The binder covers a mostly helical surface of a DUF1871 domain-containing protein from Priestia. A helix rich in aromatic and other nonpolar side chains lies beside a segment near the target's N-terminus, forming a broad hydrophobic patch with a few charged and polar groups around it. The binder is a nanobody (VHH) of 119 residues. All structures and binding effects described here are computed predictions, with no measurement behind them.

Target sequence: MKGQQWSTRFNDVKETIQSIIYTWNPLSLHASEEYEYEATWILPMVYKVENVESLAIEITDILNQSFNSTLIKEECIGIAQQIWEQIRE

Starting nanobody: QWQLVESGGGLVQAGGSLRLSCTASGFTKSDYIDGWYRQTAGNEREWVAFIFPYDVTFYADSVKGRFTISRDNAKNTVYLQMNSLKPEDTAVYYCAALRITRDGDTEYWGQGTPVTVSS

Backbone model:
């Protein structure tokens, strides 16, 4: 038994990203938890990049790599903007 | 076999500084989140700082502005620079590495290094 939890704040931000992606649900998955892996790696990008367009590029790359999909940046701009507004400011 | 080895702990006076190191051996890091936790007497282990790929960092409110996490990938080492130390920073400090995969998470922990901050 390890009993260790990762930060509650971290999980809150991750779940917010997860929820935003699942509301859009571009890969038609059955539960928001199915985007958890992607949300985990999108999270640091929100703080690393300088603008929403760059965030959309990172989101596009992460989703496409995970799901072998063919999303383009223009499809991800809307959720990138939502994530930016809720998480970054 | 993987290992995380902490060093740099000890006794320091309030207002002083320490730098903790955590060196990984026996595995190749890829897609890891590195972090520091601490455990004070009578409390659960709490997170202190995380560092993600591309050196994106997060800090607990209690240490923000005083502690800095950093990474030297060439040395496979993560650091925690602790400045302006206070008696409440007294704890055993653990480094951790979290590998996140679609199939689950794997956690690696060091043995811990004690830090005592005297008034």
């Amino acid at each position: 038994m390890k009993g260790q939890q990762w930060s509650t704040r971290f999980n809150d931000v991750k779940e917010t990203i997860q929820s935003i992606i699942y509301t859009w649900n571009p890969l038609s998955l059955h539960a928001s938890e199915e985007y958890e892996y992607e949300a985990t790696w999108i999270l640091p990008m929100v703080y690393k990049v300088e603008n929403v367009e760059s965030l959309a590029i990172e989101i596009t790359d992460i989703l496409n790599q995970s799901f072998n999909s063919t999303l383009i940046k223009e499809e991800c701009i809307g959720i990138a903007q939502q994530i930016w507004e809720q998480i970054r400011e | 076999q993987w290992q995380l080895v902490e060093s740099g702990g000890g006794l320091v006076q309030a207002g002083g500084s320490l730098r903790l190191s955590c060196t990984a051996s026996g595995f190749t890091k890829s897609d890891y989140i590195d972090g520091w936790y601490r455990q004070t007497a009578g409390n659960e282990r709490e997170w202190v700082a995380f560092i993600f790929p591309y050196d994106v960092t997060f800090y607990a409110d209690s240490v923000k502005g005083r502690f800095t996490i950093s990474r030297d990938n060439a040395k496979n080492t993560v650091y925690l620079q602790m400045n302006s130390l206070k008696p409440e920073d007294t704890a055993v400090y653990y480094c951790a590495a979290l590998r996140i995969t679609r199939d689950g998470d794997t956690e690696y922990w060091g043995q811990g290094t004690p830090v005592t901050v005297s008034s």

Numbering runs sequentially along each chain and follows no antibody scheme. In the starting model, the binder's CDR2 (F50, F52, P53, Y54, V56 and F58) spreads over target W6, F10 and the helix from W41 to K48, while I33 of CDR1 meets target W41. In CDR3, L98 rests on target W6, I100 lies against target Y37, T40 and W41, and R102 forms a salt bridge with target E38. The binder's framework residues Y37 and W47 touch target Q4 and S7.

## Variant 1: CDR2 and CDR3

With P53→T and T101→A, the design ranks about the same as the start, which is retained. Threonine keeps the proline's contact with target W41 and also reaches P44, while binder position 101 only grazes target Y37 with either side chain. Gains and losses elsewhere may cancel: binder R102, for example, finds a hydrogen bond to target S66 but leaves target F67.

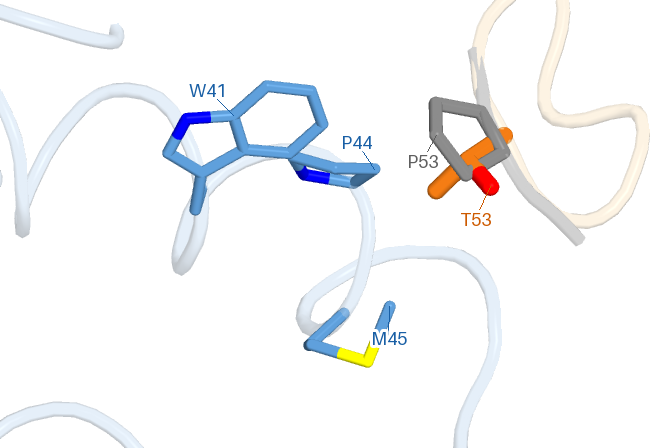
P53→T near target W41, P44 and M45, with the old side chain in gray, the new one in orange and target residues in blue. The close-ups each come from a single predicted structure, whose polar contacts are dashed; a bond that most other predictions lack is treated as absent in the text.

## Variant 2: CDR1 and CDR2

D34→M and P53→L strengthen the modelled interaction, giving a new best design so far. Leucine spans target W41 and P44, where proline meets only W41. Binder position 34 has no stable contact before or after, but binder I33 moves from target W41 to F10. A larger nonpolar side chain at 53 plausibly suits this hydrophobic helix, though its effect cannot be separated from the methionine's.

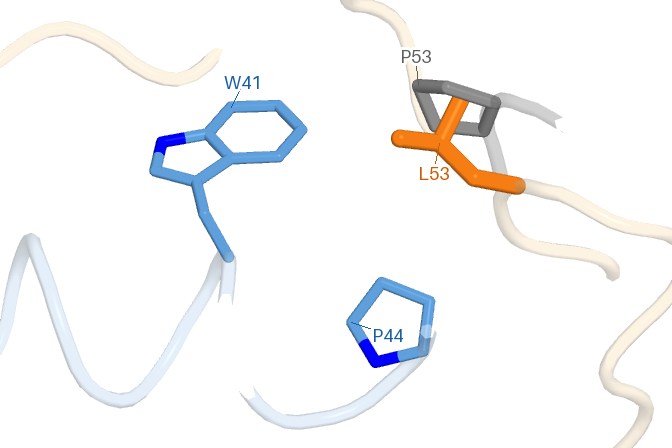
P53→L beside target W41 and P44.

## Variant 3: position 100

I100→Y ranks worse and is dropped. Tyrosine touches the same target residues as isoleucine: Y37, T40 and W41. Around it, however, binder I33 leaves target F10, binder F52 leaves target W41, and binder R102 loses its hydrogen bond to target S66. The larger ring may fit only at its neighbours' expense.

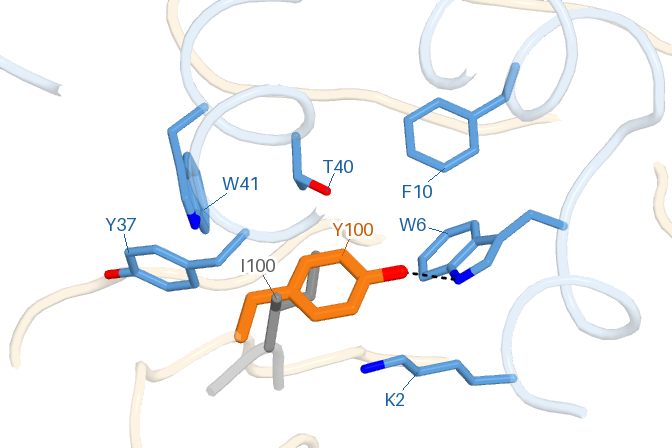
I100→Y with target Y37, T40 and W41 among the surrounding residues.

## Variant 4: CDR2 and CDR3

F50→Q, F52→P and E107→F together weaken the modelled interaction and are not kept. Glutamine holds target F10 but loses W6, and proline holds target F10 and P44 but loses T40 and W41. Binder position 107 gives up a faint contact with target M1. Removing two rings from the hydrophobic patch is a likely cost, although no single change is isolated.

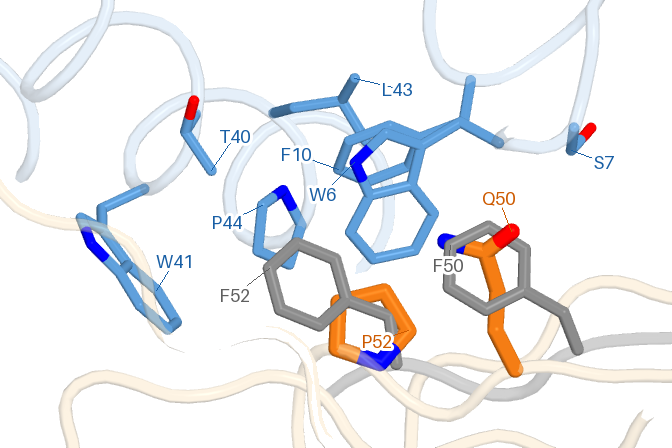
F52→P and F50→Q facing target W6, F10, T40, W41 and P44.

## Variant 5: CDR2 and CDR3

The combination of F58→E, I100→F and R102→I ranks far worse and is discarded. The variant cannot be placed reliably on the target, so its contacts are unknown. In the best design so far, binder F58 lies against target R9, binder I100 sits on the helix, and binder R102 bonds to target E38 and S66. Isoleucine cannot make those polar interactions, but any of the three changes could contribute.

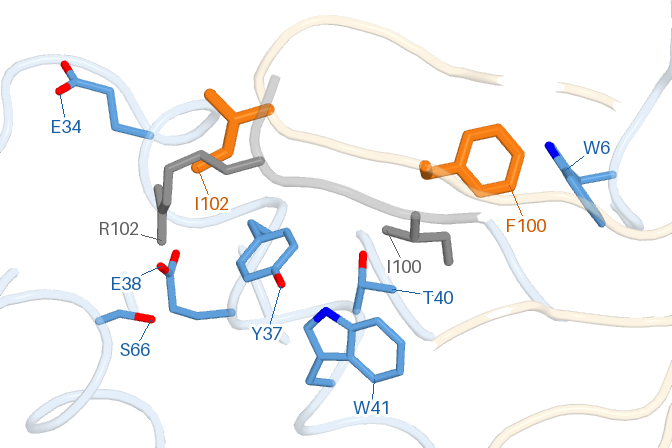
I100→F and R102→I laid onto the earlier design's pose, near target Y37, E38, T40, W41 and S66.

## Variant 6: position 31

D31→N leaves the ranking essentially unchanged and is not adopted. Aspartate and asparagine have similar shapes, and both rest against target W41. The negative charge at this CDR1 position therefore seems to matter little.

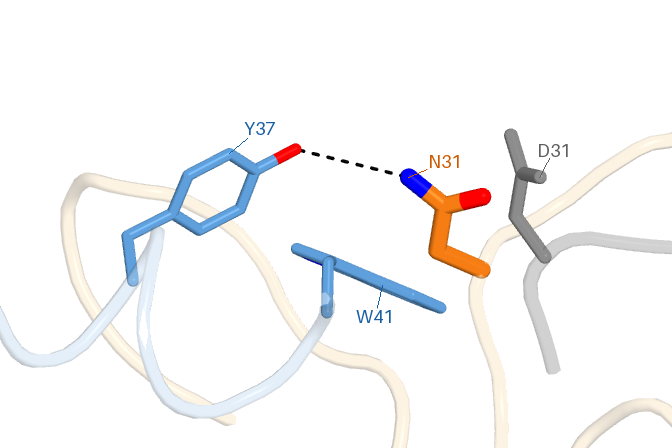
D31→N next to target Y37 and W41.

## Variant 7: CDR2 and CDR3

Y54→F with L98→K ranks about level with the best design so far, which stays in place. Phenylalanine retains the tyrosine's contacts with target M45 and K48 and adds P44. Lysine lies on target W6 as leucine does, perhaps because the hydrocarbon part of its side chain can cover the indole ring in a similar way.

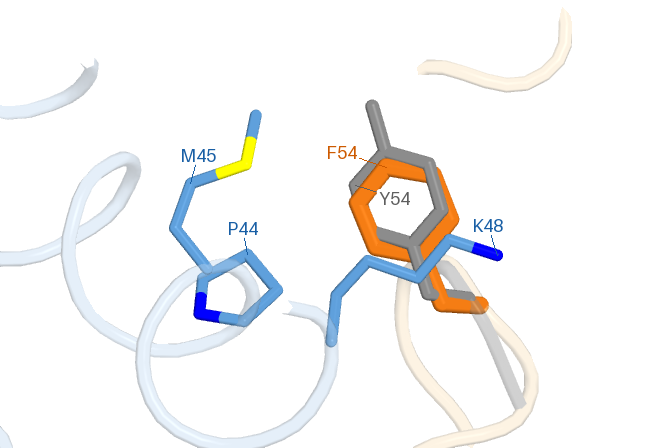
Y54→F against target P44, M45 and K48.

## Variant 8: position 33

I33→L makes no appreciable difference to the modelled interaction, so isoleucine stays. Both isomers contact target F10, which appears indifferent to where this nonpolar side chain branches.

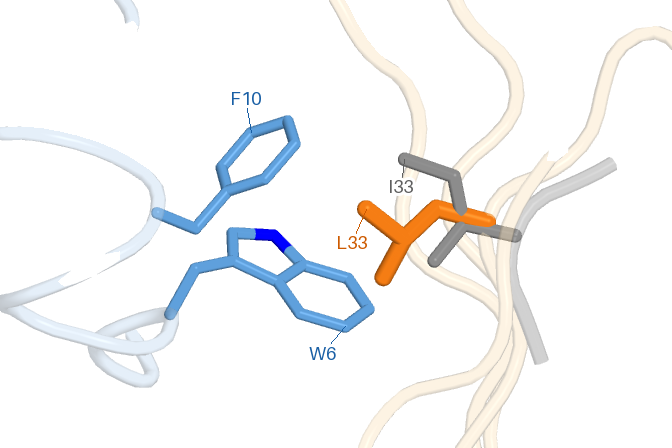
I33→L beside target W6 and F10.

## Variant 9: CDR1 and CDR2

Combining K29→I, I33→L and Y54→F gives a design that ranks better, and all three changes are carried forward. Binder L33 stays on target F10, and binder F54 adds target P44 to M45 and K48, while binder I100 loses target W41.

The changes at 33 and 54 have each appeared in a neutral variant, which points to K29→I or to the combination. Neither lysine nor isoleucine at 29 holds a contact with the target, so any contribution from there is presumably indirect.

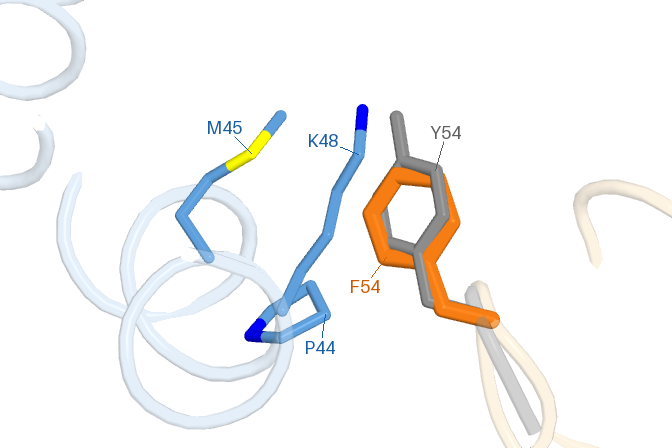
Y54→F with target P44, M45 and K48.

## Variant 10: position 103

After D103→S the modelled interaction gets weaker, and aspartate is retained. Neither side chain has a lasting contact with the target. Binder D105 no longer sits close to the like-charged target E36, which would ordinarily be welcome, so the contacts do not explain this result.

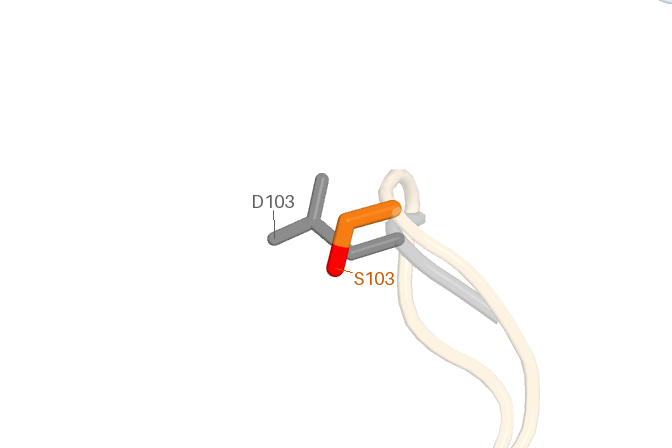
D103→S, with no target residue near enough to draw.

## Variant 11: CDR2 and CDR3

A variant carrying F50→Y, A97→K and E107→R ranks far worse and is set aside. Phenylalanine at 50 touches target W6, S7 and F10, whereas tyrosine keeps only F10. Neither new basic residue engages the target. The whole binder shifts, with its W47 leaving target S7 and its F58 leaving target R9. The added hydroxyl and charges may be hard to accommodate near this patch, but their separate effects are unknown.

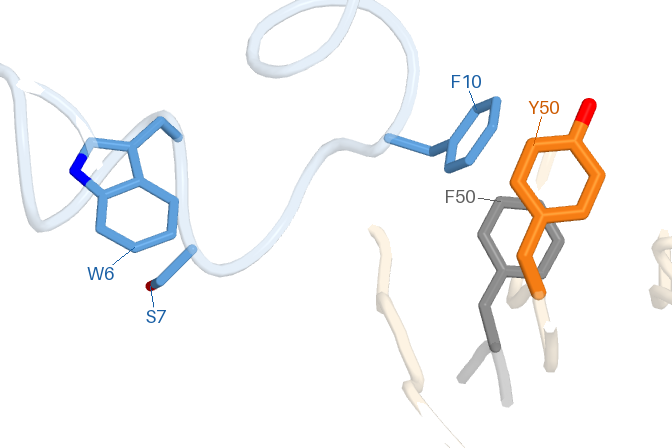
F50→Y near target W6, S7 and F10.

## Variant 12: position 97

A97→Y ranks worse, so alanine remains. Alanine makes no stable contact, and the much larger tyrosine only brushes target W6. Binder I100 regains target W41, so the contacts offer no clear cause. Both larger residues tried at 97 occur in poorer variants, which may mean that the base of CDR3 has little room.

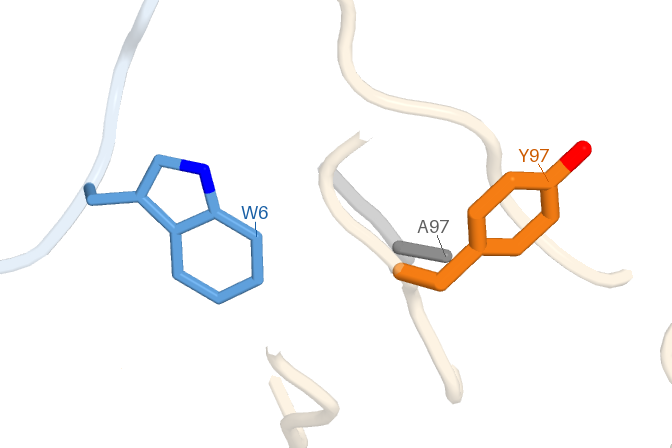
A97→Y beside target W6.

## Variant 13: CDR1 and CDR3

I29→S and D105→N weaken the modelled interaction, and neither is kept. Asparagine removes the close approach of like charges between binder D105 and target E36, while binder position 29 remains without a steady partner. These contacts do not account for the decline. A preference for a nonpolar residue at 29 would fit both this result and variant 9, though neither isolates it.

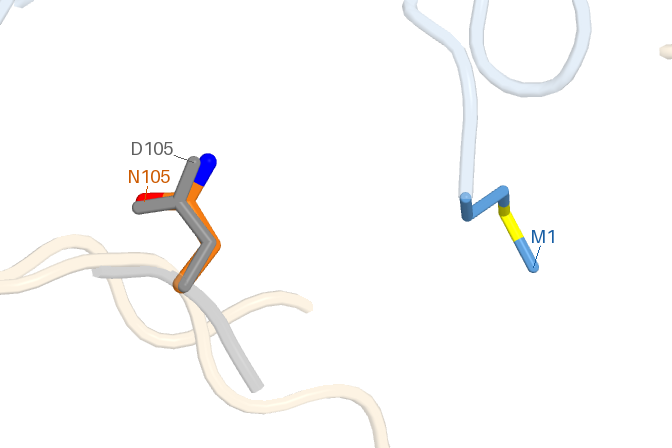
D105→N, drawn with target M1.

## Variant 14: position 100

With I100→D the design ranks worse, and the change is dropped. Isoleucine lies against target Y37 and T40. Aspartate keeps Y37, loses T40 and makes a backbone hydrogen bond with target W41. The loop's other contacts rearrange, with binder R102 leaving target S66 for F67 and the backbone of E34. The new hydrogen bonds probably fail to repay the cost of stripping water from a carboxylate on a largely nonpolar surface.

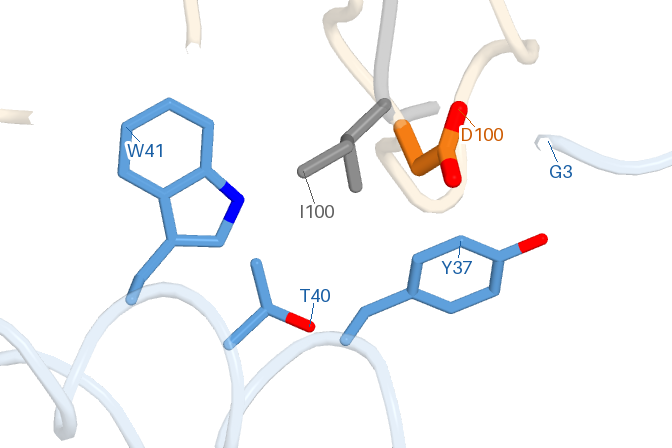
I100→D near target Y37, T40 and W41.

## Variant 15: position 58

F58→N on its own ranks far worse and is rejected. In the best design so far, this phenylalanine nestles among target R9, F10, V13, L43 and Y47, bridging the N-terminal segment and the main helix. With asparagine, no dependable placement of the binder emerges. The ring appears to be an anchor that a small polar amide cannot replace.

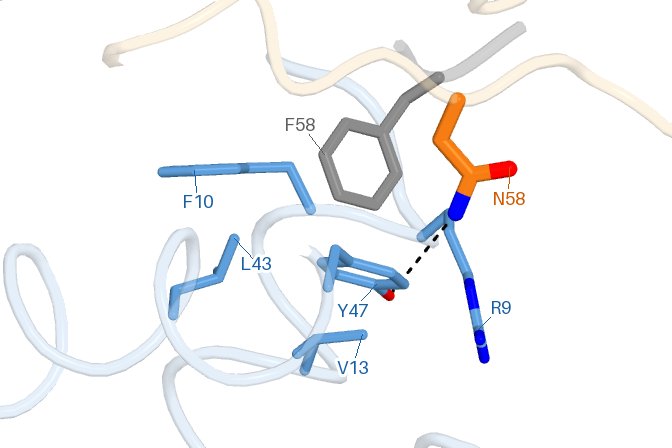
F58→N with target R9, F10, V13, L43 and Y47.

## Variant 16: position 30

S30→I makes the modelled interaction stronger, and this variant becomes the best design so far. Neither serine nor isoleucine maintains contact with the target, so the interface gives no direct explanation. The branched nonpolar side chain might influence the shape of CDR1, but that is conjecture.

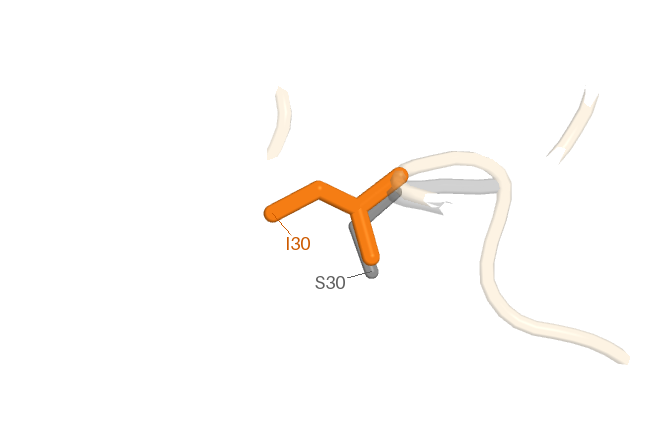
S30→I, with no target residue within drawing distance.

## Variant 17: CDR1 and CDR2

Pairing L33→V with F52→M ranks far worse, and both changes are discarded. The shorter valine loses target F10 and only skims W6. Methionine keeps target F10 and P44 but lacks the ring's contacts with T40 and W41, and binder R102 loses its hydrogen bond to target S66. Proline at 52 gives up the same helix contacts in variant 4, suggesting that a broad ring is useful here, although both results involve other changes.

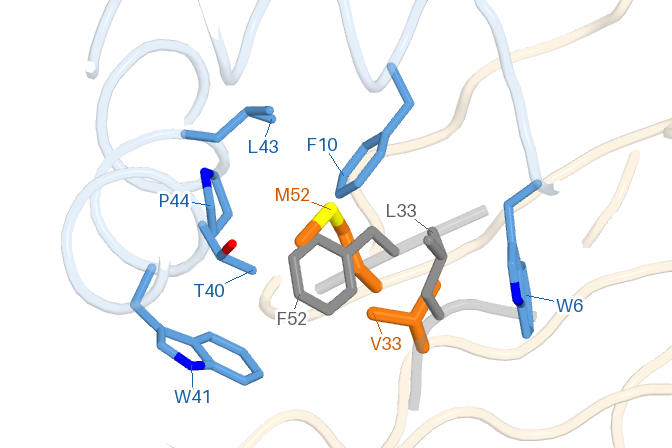
F52→M and L33→V facing target W6, F10, T40, W41 and P44.

## Variant 18: CDR2 and CDR3

F50→I and R102→Y yield a weaker modelled interaction and are not carried forward. Isoleucine keeps target F10 and trades W6 for S7, while binder L33 and W47 take up contact with target W6. Tyrosine at 102 still lies against target Y37, but the salt bridge to target E38 and the hydrogen bond to S66 are gone. Those lost polar bonds, the missing ring at 50, or both could be responsible.

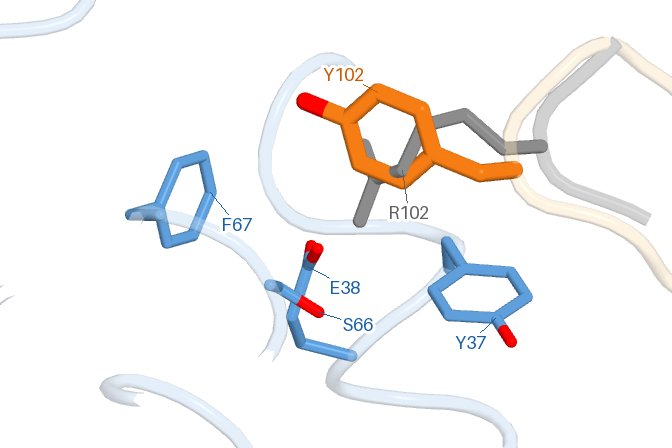
R102→Y among target Y37, E38, S66 and F67.

## Variant 19: CDR1 and CDR3

L33→R with I100→M ranks far worse, leaving the best design so far unchanged. Arginine keeps target F10 and adds W6. Methionine leaves target Y37 and T40 for W6 and E36, with a backbone hydrogen bond to W41. Burying a charge at 33 may be costly, as may displacing position 100 from its seat on the helix, and this variant does not distinguish the two.

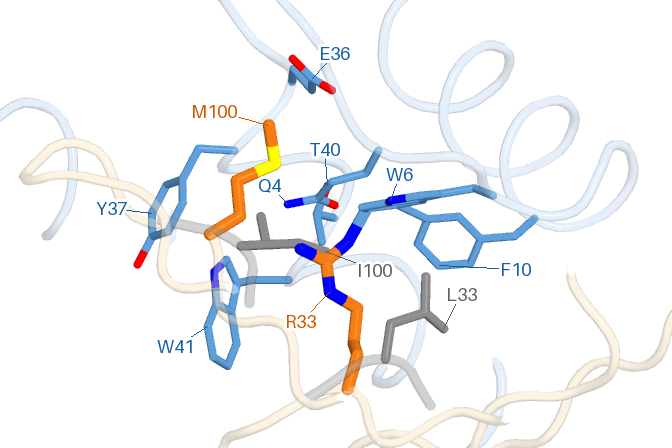
I100→M and L33→R near target W6, F10, E36, Y37, T40 and W41.

## The resulting design

The best design overall is variant 16, which carries K29→I, S30→I, I33→L, D34→M, P53→L and Y54→F. It ranks far better than the start, and its interface is predicted with moderate confidence.

Final sequence: QWQLVESGGGLVQAGGSLRLSCTASGFTIIDYLMGWYRQTAGNEREWVAFIFLFDVTFYADSVKGRFTISRDNAKNTVYLQMNSLKPEDTAVYYCAALRITRDGDTEYWGQGTPVTVSS

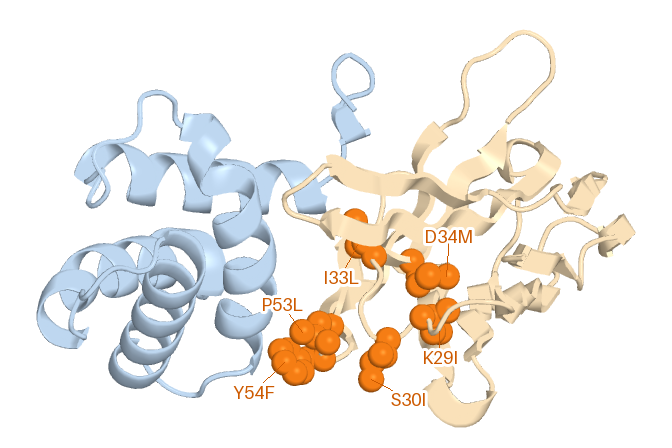
The whole final complex, with the target in pale blue, the binder in pale orange and the side chains that differ from the start as orange spheres.

## What this target wants

The predictions favor a broad hydrophobic face built on CDR2. The clearest case is binder F58, whose ring sits among target R9, F10, L43 and Y47. Variants with several changes also support phenylalanine at 52, across target F10, T40, W41 and P44, and at 50, over target W6 and F10. Binder L53, F54 and V56 extend the nonpolar cover along the helix to target K48, and either leucine or isoleucine at 33 suits target F10.

In CDR3, the favored residues are a small alanine at 97, isoleucine at 100 against target Y37 and T40, and arginine at 102 to reach target E38 and S66. Away from direct contact, the predictions prefer binder I30 and D103, and possibly nonpolar residues at 29 and 34, for reasons the contacts leave open.

They argue against a small polar residue at 58, tyrosine or aspartate at 100, and bulk at 97. With less certainty, they also disfavor replacing binder F50, F52 or R102, or putting a shorter or charged side chain at 33. Extra hydrogen bonds and relief of like charges do not reliably improve the ranking, so the predictions favor preserving the nonpolar fit first.